Designing a minibinder for a bacterial ECF sigma factor

How can a small protein match a surface that is oily in some places and charged in others? This is the problem posed by a largely helical site on a bacterial RNA polymerase sigma-70 factor of the ECF subfamily, where leucines, methionines and aromatic rings lie among acidic and basic side chains.

The target sequence is: MAEDRRRHCDALLREHRRIVFKVAAVYARNADDRQDLAQDIALQVWRSFASYDPARPFATWMYRVALNVGLSHARRERERPAMVGADMLDAMEGGTPIAEPDERLLQLARAIEGLEPLERALALLYLDELPYAEIAAVLGLSETNVGTRIARLKQRLRRRMEAHHGT

The starting minibinder, 67 residues long, is: DDEWDRAFRAARKAIRIERRHGLPAARRYINEVLDDERRRRRSSGRSRRLVDALLILLAFFRLFVAA

Structure prediction before any mutation:
């Protein structure tokens, strides 16, 4: 029973491993932090697997576990002075620092940096095409609130791009 | 169709392709979208908003890292 459960969890974790890396990439400050956060997420999925209800979609449950880890990580990092811009690009580029970041990469880093941690989770789930009901369940929001927040997120991103582009 | 709505739809499709067929297939799709937009931009006044929007959204998923 315990060995069968471990094998089942390992198989599902490998099948859905992209969730781990997507959440880690969204919340990590740099490549070392991304690797550590990915390991923390995988560990928490493994520890929590006994609570997974097989009647429900594994990806939705796994997103909830992963995003709880990622959001908690983001809250701890907000309490510390953060190096932004270059650190964000490092996390996005997979660990090799950019020696001469161009203006577009800095603009992208600033746009992502301006999103609150919940907004990053919302963008991730929306872009990954989860139905609004599943997004609501993962984030503990109503479906109406999800729709309103997605509309605001899209407008905020549009405004930030127009400010950099049109002036 | 709003250029931003097109950017969000393209990013969501690229992520779906990456999930089903891997990163190289998603990059090919994104390059096709960008090439189509470059051809459409021959008209004066078309902005680079769609390209920038796609790059911002795809940075969340690291699809263009080190490209």
């Amino acid at each position: 029973m315990a060995e069968d459960r471990r094998r089942h969890c390992d198989a599902l974790l490998r099948e859905h491993r992209r969730i781990v890396f997507k959440v880690a990439a969204v919340y990590a400050r740099n490549a070392d932090d991304r690797q550590d956060l990915a390991q923390d997420i995988a560990l928490q999925v493994w520890r929590s697997f006994a609570s997974y209800d097989p009647a429900r979609p594994f990806a939705t449950w796994m997103y909830r576990v992963a995003l709880n880890v990622g959001l908690s990580h983001a809250r701890r990092e907000r309490e510390r002075p953060a190096m932004v811009g270059a650190d964000m690009l490092d996390a996005m580029e997979g660990g090799t620092p950019i020696a001469e970041p161009d203006e577009r990469l800095l603009q992208l880093a600033r746009a992502i940096e301006g999103l609150e941690p919940l907004e990053r989770a919302l963008a991730l789930l929306y872009l990954d095409e989860l139905p609004y009901a599943e997004i609501a369940a993962v984030l503990g929001l109503s479906e109406t609130n999800v729709g309103t927040r997605i509309a605001r997120l899209k407008q905020r991103l549009r405004r930030r791009m127009e400010a950099h582009h049109g002036t | 169709d709003d250029e931003w709505d097109r950017a969000f739809r393209a990013a969501r499709k690229a992520i779906r392709i990456e999930r089903r067929h891997g990163l190289p297939a998603a990059r090919r799709y994104i390059n096709e979208v960008l090439d189509d937009e470059r051809r459409r931009r021959r008209s004066s006044g078309r902005s680079r908003r769609l390209v920038d929007a796609l790059l911002i959204l795809l940075a969340f998923f690291r699809l263009f890292v080190a490209a």

Every structure and binding effect described here is computed, and none has been measured. Each variant is compared with the parent, the best design up to that point. Mutations are always in the binder, and target residues are identified as such. The first parent is the starting design, which the model cannot place reliably on the target.

What happens with R12->N in the first helix and A66->H near the C-terminus? Predicted affinity is lower. The pair removes a positive charge and enlarges a small tail residue, but neither design has a dependable pose, so contacts cannot explain the drop.

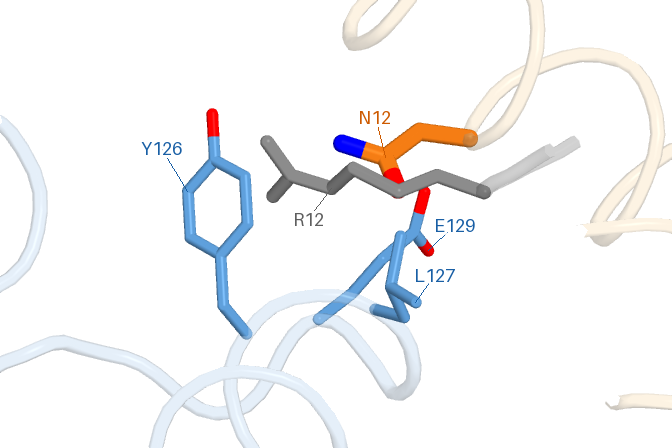
R12->N beside target Y126, L127 and E129, with the old side chain in gray, the new one in orange and target residues in blue. Throughout, dashed lines are the polar contacts of just the one model drawn; the text follows the consensus of the predictions, so the two can differ.

What does F60->Y, which adds a hydroxyl to a ring in the third helix, do? It is predicted to be neutral. The tyrosine finds no lasting partner on the target, and the parent keeps its phenylalanine.

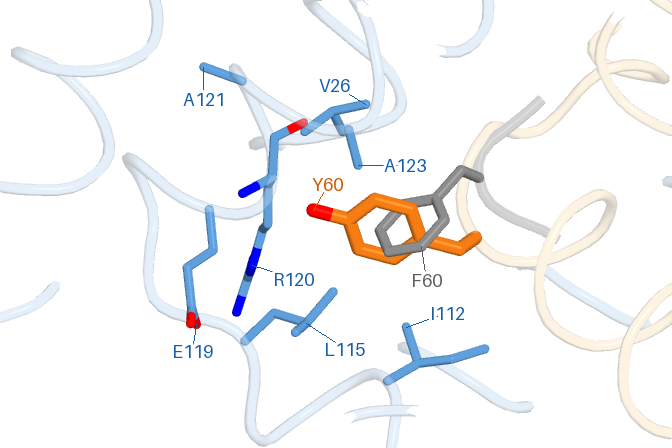
F60->Y with target residues including V26, I112, L115 and A123.

How does R12->S fare on its own? This variant is expected to be a weaker binder. A short polar group replaces a long cationic one, which hints that the arginine is useful, although both poses are too uncertain to show how.

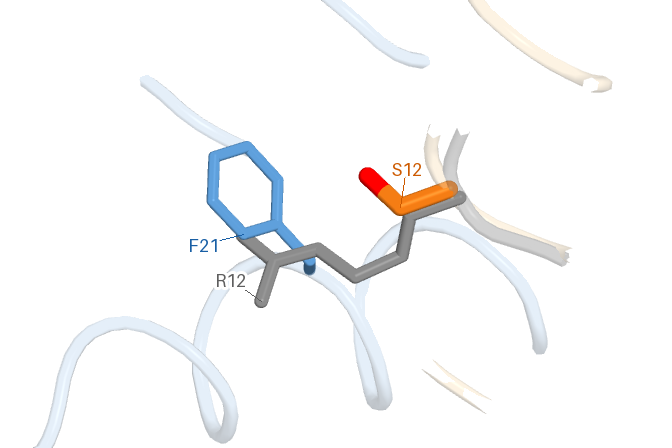
R12->S near target F21, with the old binder overlaid on the new pose.

What if two charged residues become hydrophobic, through D5->I in the first helix and R62->M in the tail? The predicted effect is negative. The binder still has no settled position, and the loss cannot be assigned to either mutation alone.

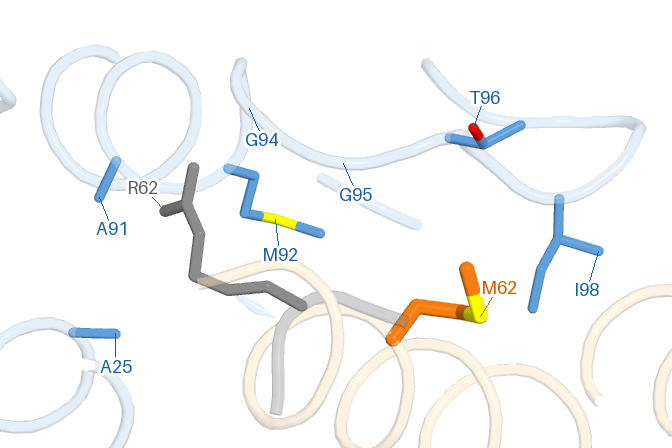
R62->M with target residues including A25, A91, M92 and T96.

And if D5->N is paired with E18->K, both in the first helix? The variant is less likely to bind, by the model. One negative charge is removed and another reversed, but without a trustworthy pose there is no contact to blame.

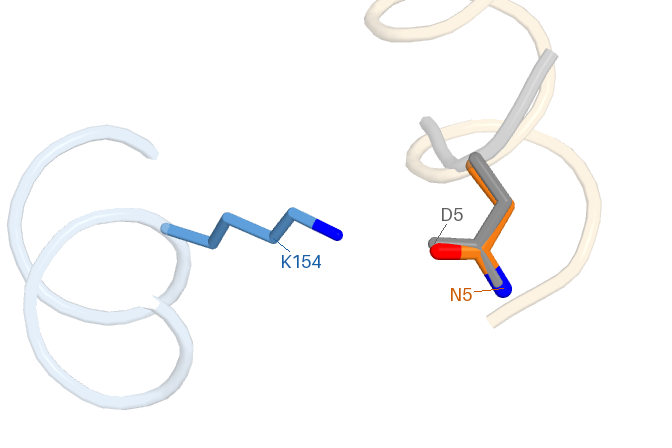
D5->N beside target K154.

What comes of D52->Q in the third helix together with A67->V at the C-terminus? Predicted affinity is higher, and this variant becomes the parent. The model can now place the binder, with Q52 brushing target M161 and V67 grazing target F21. A neutral amide may be easier to accommodate near methionine than a carboxylate, and valine offers an aromatic ring more nonpolar surface than alanine does. Both contacts are faint, however, and neither mutation can claim the gain alone.

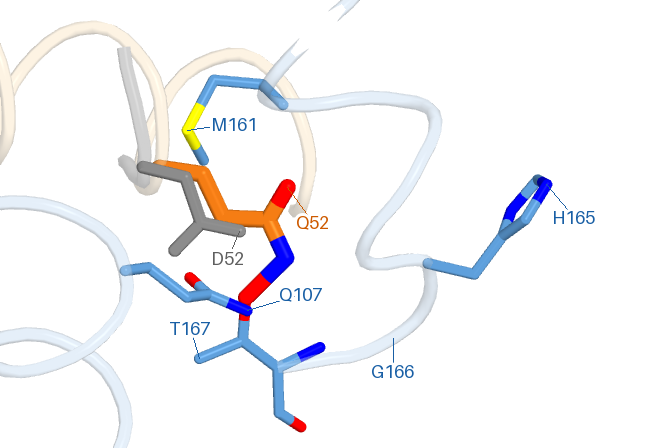
D52->Q with target residues including Q107, M161 and H165.

How does the new parent respond to L63->H in the tail? The mutation is predicted to be deleterious. Leucine lightly touches target F21 and A25, whereas with histidine the whole pose becomes uncertain. A polar ring may be a poor match for these nonpolar neighbors, and L63 stays.

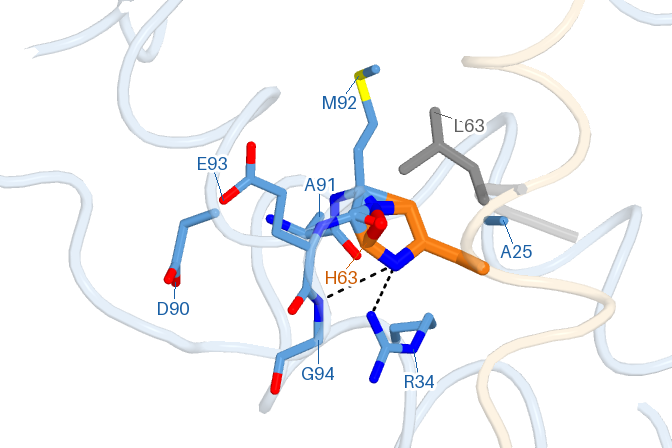
L63->H with target residues including A25, R34, D90 and A91.

What follows when W4->V shrinks one side chain of the first helix and A11->I enlarges another? The variant is expected to be a stronger binder, and both mutations are carried forward. W4 lies against target L157, R158 and M161, while V4 rests on target K154, L157 and R158. A11 hardly reaches target L127, but I11 packs against it, a natural pairing of aliphatic side chains.

The binder also shifts, gaining salt bridges from D5 to target R158 and from R12 to target E129, plus a hydrogen bond from R48 to target H165. Redistributing bulk may seat the helix better, though the two contributions cannot be separated.

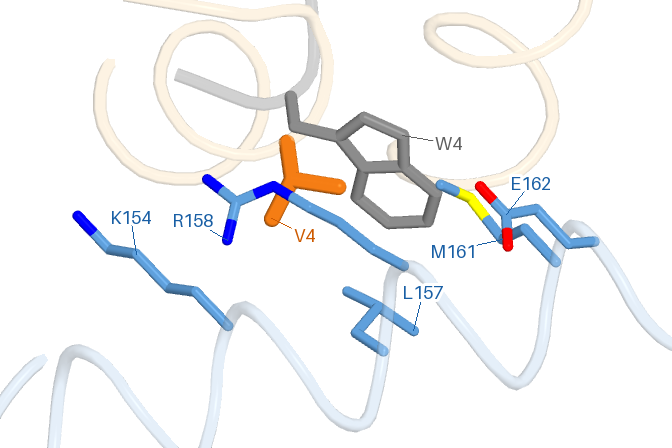
W4->V with target residues including K154, L157, R158 and M161.

Does L23->R in the second helix make a difference? It does: predicted affinity is lower. Neither side chain makes consistent contact with the target, yet the binder moves and R48 loses its hydrogen bond to target H165. The effect is presumably indirect, perhaps through the packing of the binder's own helices.

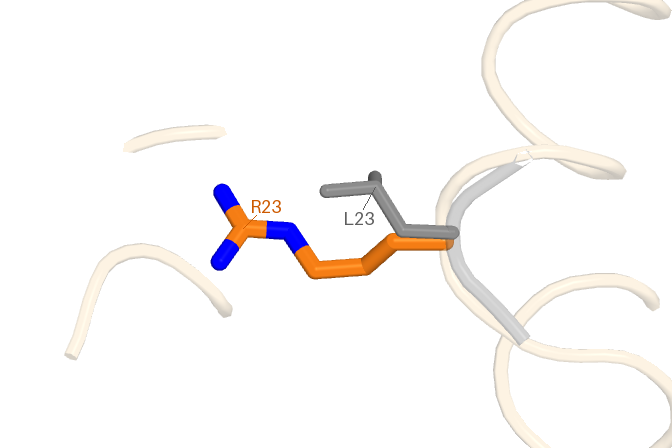
L23->R, with the old binder overlaid on the new pose and no target residue near enough to draw.

What about R12->V, which puts a hydrophobic residue next to I11? The predicted effect is strongly negative. In the parent, R12 hydrogen-bonds to the backbone of target Y126, lies across target Y126, L127 and E129, and forms a salt bridge with that glutamate. Valine has no comparable reach, charge or side-chain hydrogen-bond donor, which probably explains why the variant has no reliable pose.

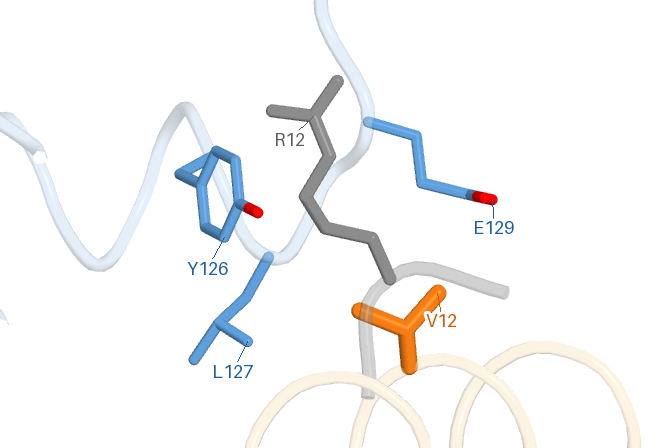
R12->V beside target Y126, L127 and E129.

What does A66->R do in the tail? It is predicted to be beneficial and joins the parent. Neither alanine nor arginine holds on to the target here, so direct contact does not explain the result. Elsewhere, A59 now meets target M88, and R62 gains packing and a salt bridge with target D87. These may outweigh the loss of the salt bridge from E18 to target R18 and the hydrogen bond from R48 to target H165.

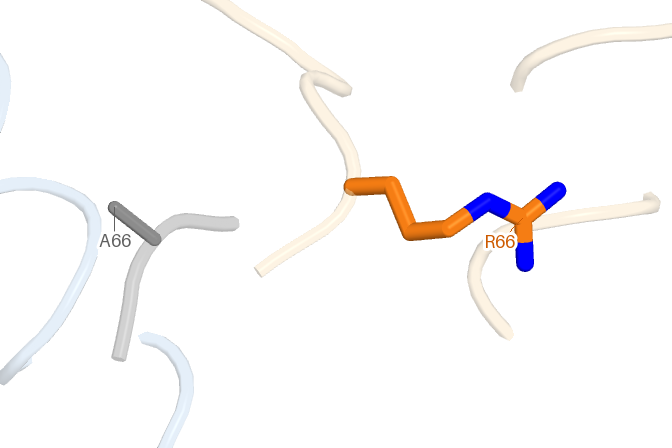
A66->R, with the old binder superimposed on the new pose and no target residue within drawing range.

How does L63->H behave in this changed background? The variant is far less likely to bind, by the model. A glancing contact with target L127 gives way to an equally light one with target K22. F61 gains packing on target L124, but R19 loses its hydrogen bond to the backbone of target D128, and R62 and V65 lose their packing on target D87 and A91, respectively. Histidine is unfavorable in both backgrounds, suggesting that leucine helps position the tail despite touching little itself.

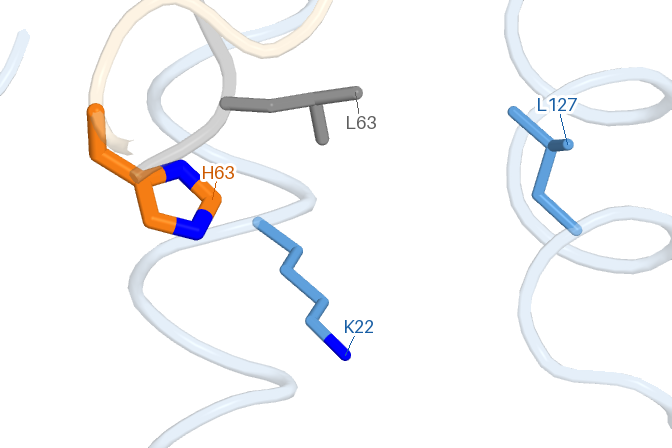
L63->H beside target K22 and L127.

What is the result of R12->N without an accompanying mutation? Predicted affinity is much lower. The parent's arginine bonds to the backbone of target Y126 and covers target Y126, L127 and E129, while the asparagine variant cannot be placed with confidence. Asparagine can donate hydrogen bonds, so polarity alone seems insufficient. Together with serine and valine, it points to a need for arginine's length and charged tip.

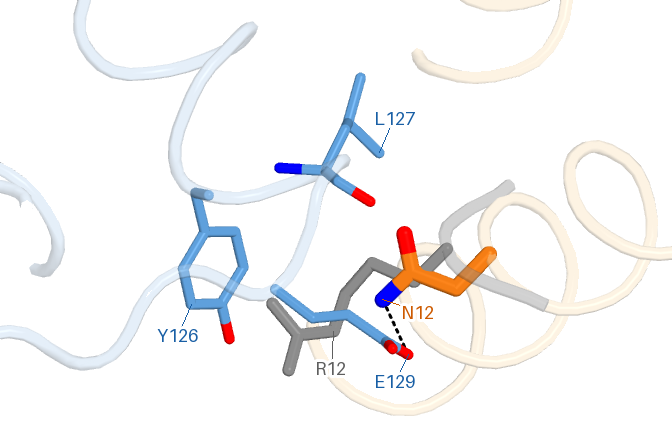
R12->N with target Y126, L127 and E129.

What if R19->E reverses a charge in the first helix? This is expected to give a much weaker binder. R19 forms salt bridges with target D128 and E129 and hydrogen-bonds to the backbone of the aspartate, although it also rests against the like-charged target R18. E19 finds a salt bridge with target K22 but brings negative charge close to target D128. The pose shifts, and E18 switches partners from target K22 to target R18. Matching the acidic pair appears to matter more than avoiding the nearby arginine.

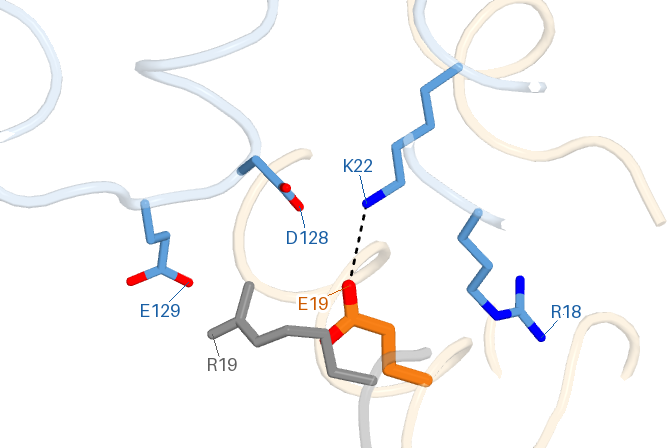
R19->E among target R18, K22, D128 and E129.

And an uncharged ring at the same position, R19->Y? It is predicted to be strongly deleterious. Tyrosine keeps none of the arginine's contacts, and E18 again loses its salt bridge to target K22. R12 gains a hydrogen bond to target Y126, apparently too little to compensate. Size alone does not seem to be what position 19 needs.

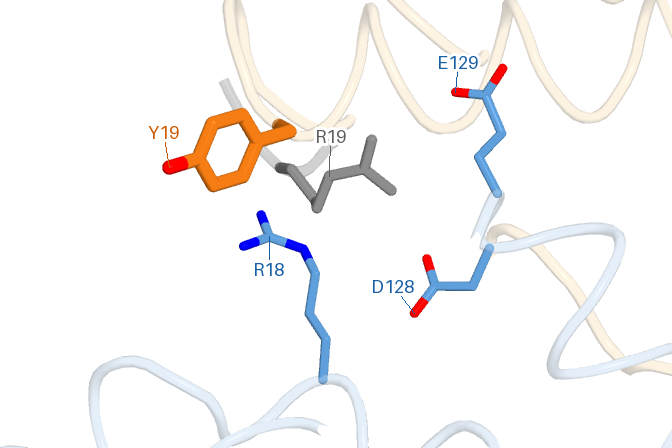
R19->Y beside target R18, D128 and E129.

How do R48->E in the third helix and R62->N in the tail act together? The predicted effect is large and negative. Position 48 has no stable target contact in either design. R62, however, hydrogen-bonds to the backbone of target A25, packs against target A25 and D87, and forms a salt bridge with the latter, despite the nearby positive charge of target R34. N62 retains none of this, and the binder shifts, exchanging several other contacts. Losing R62 is the more visible explanation, but the charge reversal at position 48 may contribute.

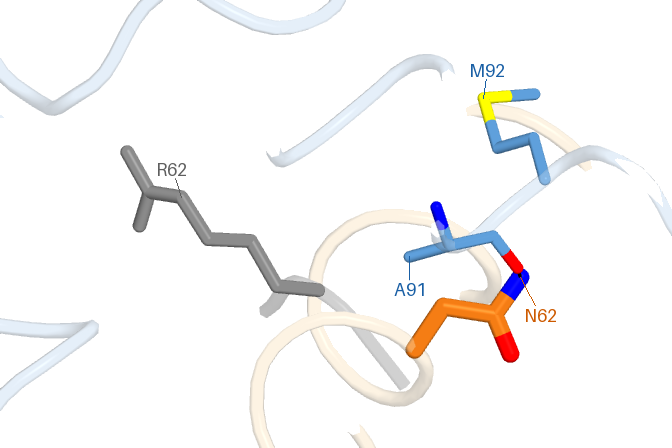
R62->N near target A91 and M92, with the old binder overlaid on the new pose.

What happens when D5->P accompanies R19->K? Predicted affinity is far lower, and no dependable pose remains. The parent's D5 forms salt bridges with target K154 and R158, which proline cannot make, and proline can also disturb a helix. Lysine preserves the charge facing target D128 and E129 but lacks arginine's broad hydrogen-bonding tip. Either mutation could be responsible, so lysine's suitability remains open.

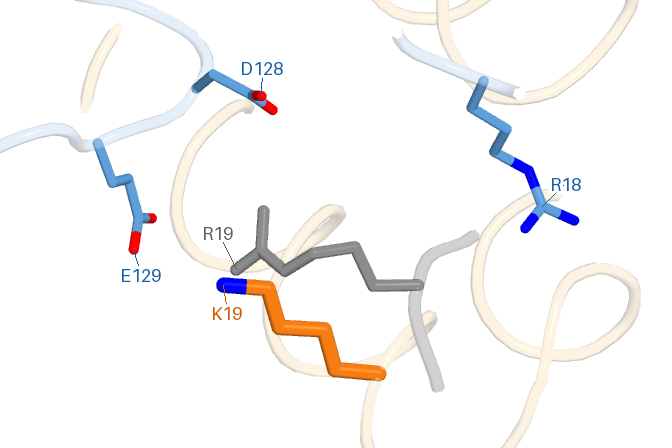
R19->K beside target R18, D128 and E129.

What does I15->S, a small polar replacement in the first helix, bring? The variant is more likely to bind, by the model, and becomes the parent. Isoleucine lies against target L127 and D128, whereas serine hydrogen-bonds to the backbone of target L127. A hydroxyl plausibly suits this exposed backbone and its acidic neighbor better than a hydrocarbon does. I56 also gains packing against target A109, and R62 against target R34.

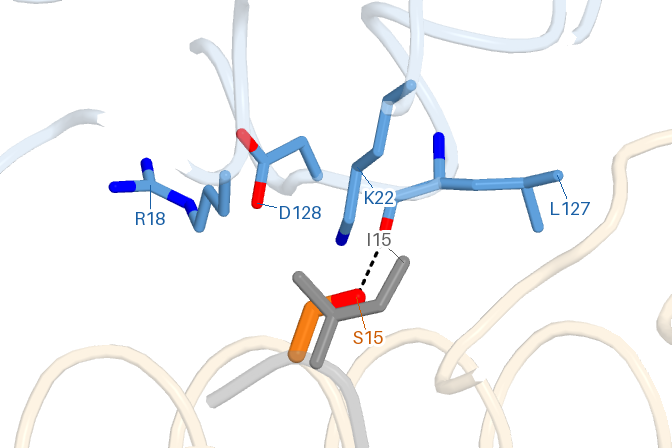
I15->S among target R18, K22, L127 and D128.

How does another polar replacement, L58->Q in the third helix, turn out? Predicted affinity is essentially unchanged, and L58 is retained. Neither residue engages the target steadily. The pose shifts, adding contacts that include a hydrogen bond from S15 to target D128, while Q52, I56 and A59 lose their packing on target L108, A109 and M88, respectively. The gains and losses may simply cancel.

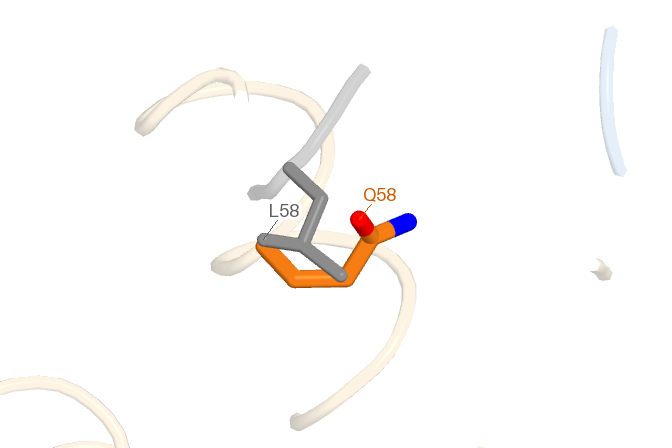
L58->Q, with no target residue close enough to show.

The best design overall carries W4->V, A11->I, I15->S, D52->Q, A66->R and A67->V. Its predicted affinity is far higher than that of the starting design, and its interface is modelled with confidence.

Its sequence is: DDEVDRAFRAIRKASRIERRHGLPAARRYINEVLDDERRRRRSSGRSRRLVQALLILLAFFRLFVRV

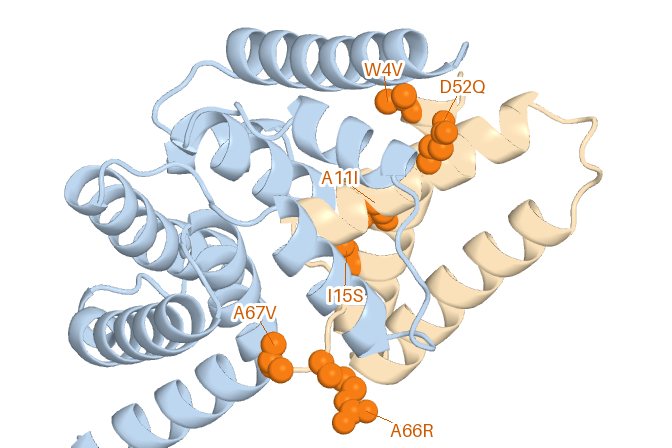
The whole final complex, with the target in pale blue, the binder in pale orange and side chains that differ from the start as orange spheres.

What, then, does this target want from a binder? The predictions favor a first helix that matches the target's stretch from Y126 to E129, with arginines at positions 12 and 19 to reach its backbone and acids, and a small hydrogen-bonding serine at 15. Beside them, the favored design has hydrophobic F8 and I11 against target L127 and a compact V4 against target L157. Acidic D5 faces target K154 and R158, and E18 pairs with target K22.

In the modelled third helix, I56, F60 and F61 cover nonpolar target residues including L108, I112 and V26, though their importance is inferred mostly from the structure. The predictions also favor neutral Q52 in combination with V67, and a tail that keeps R62 near target A25, along with L63 and R66. They disfavor short side chains at 12, glutamate or tyrosine at 19, arginine at 23 and histidine at 63, even though the last two positions make little or no contact with the target.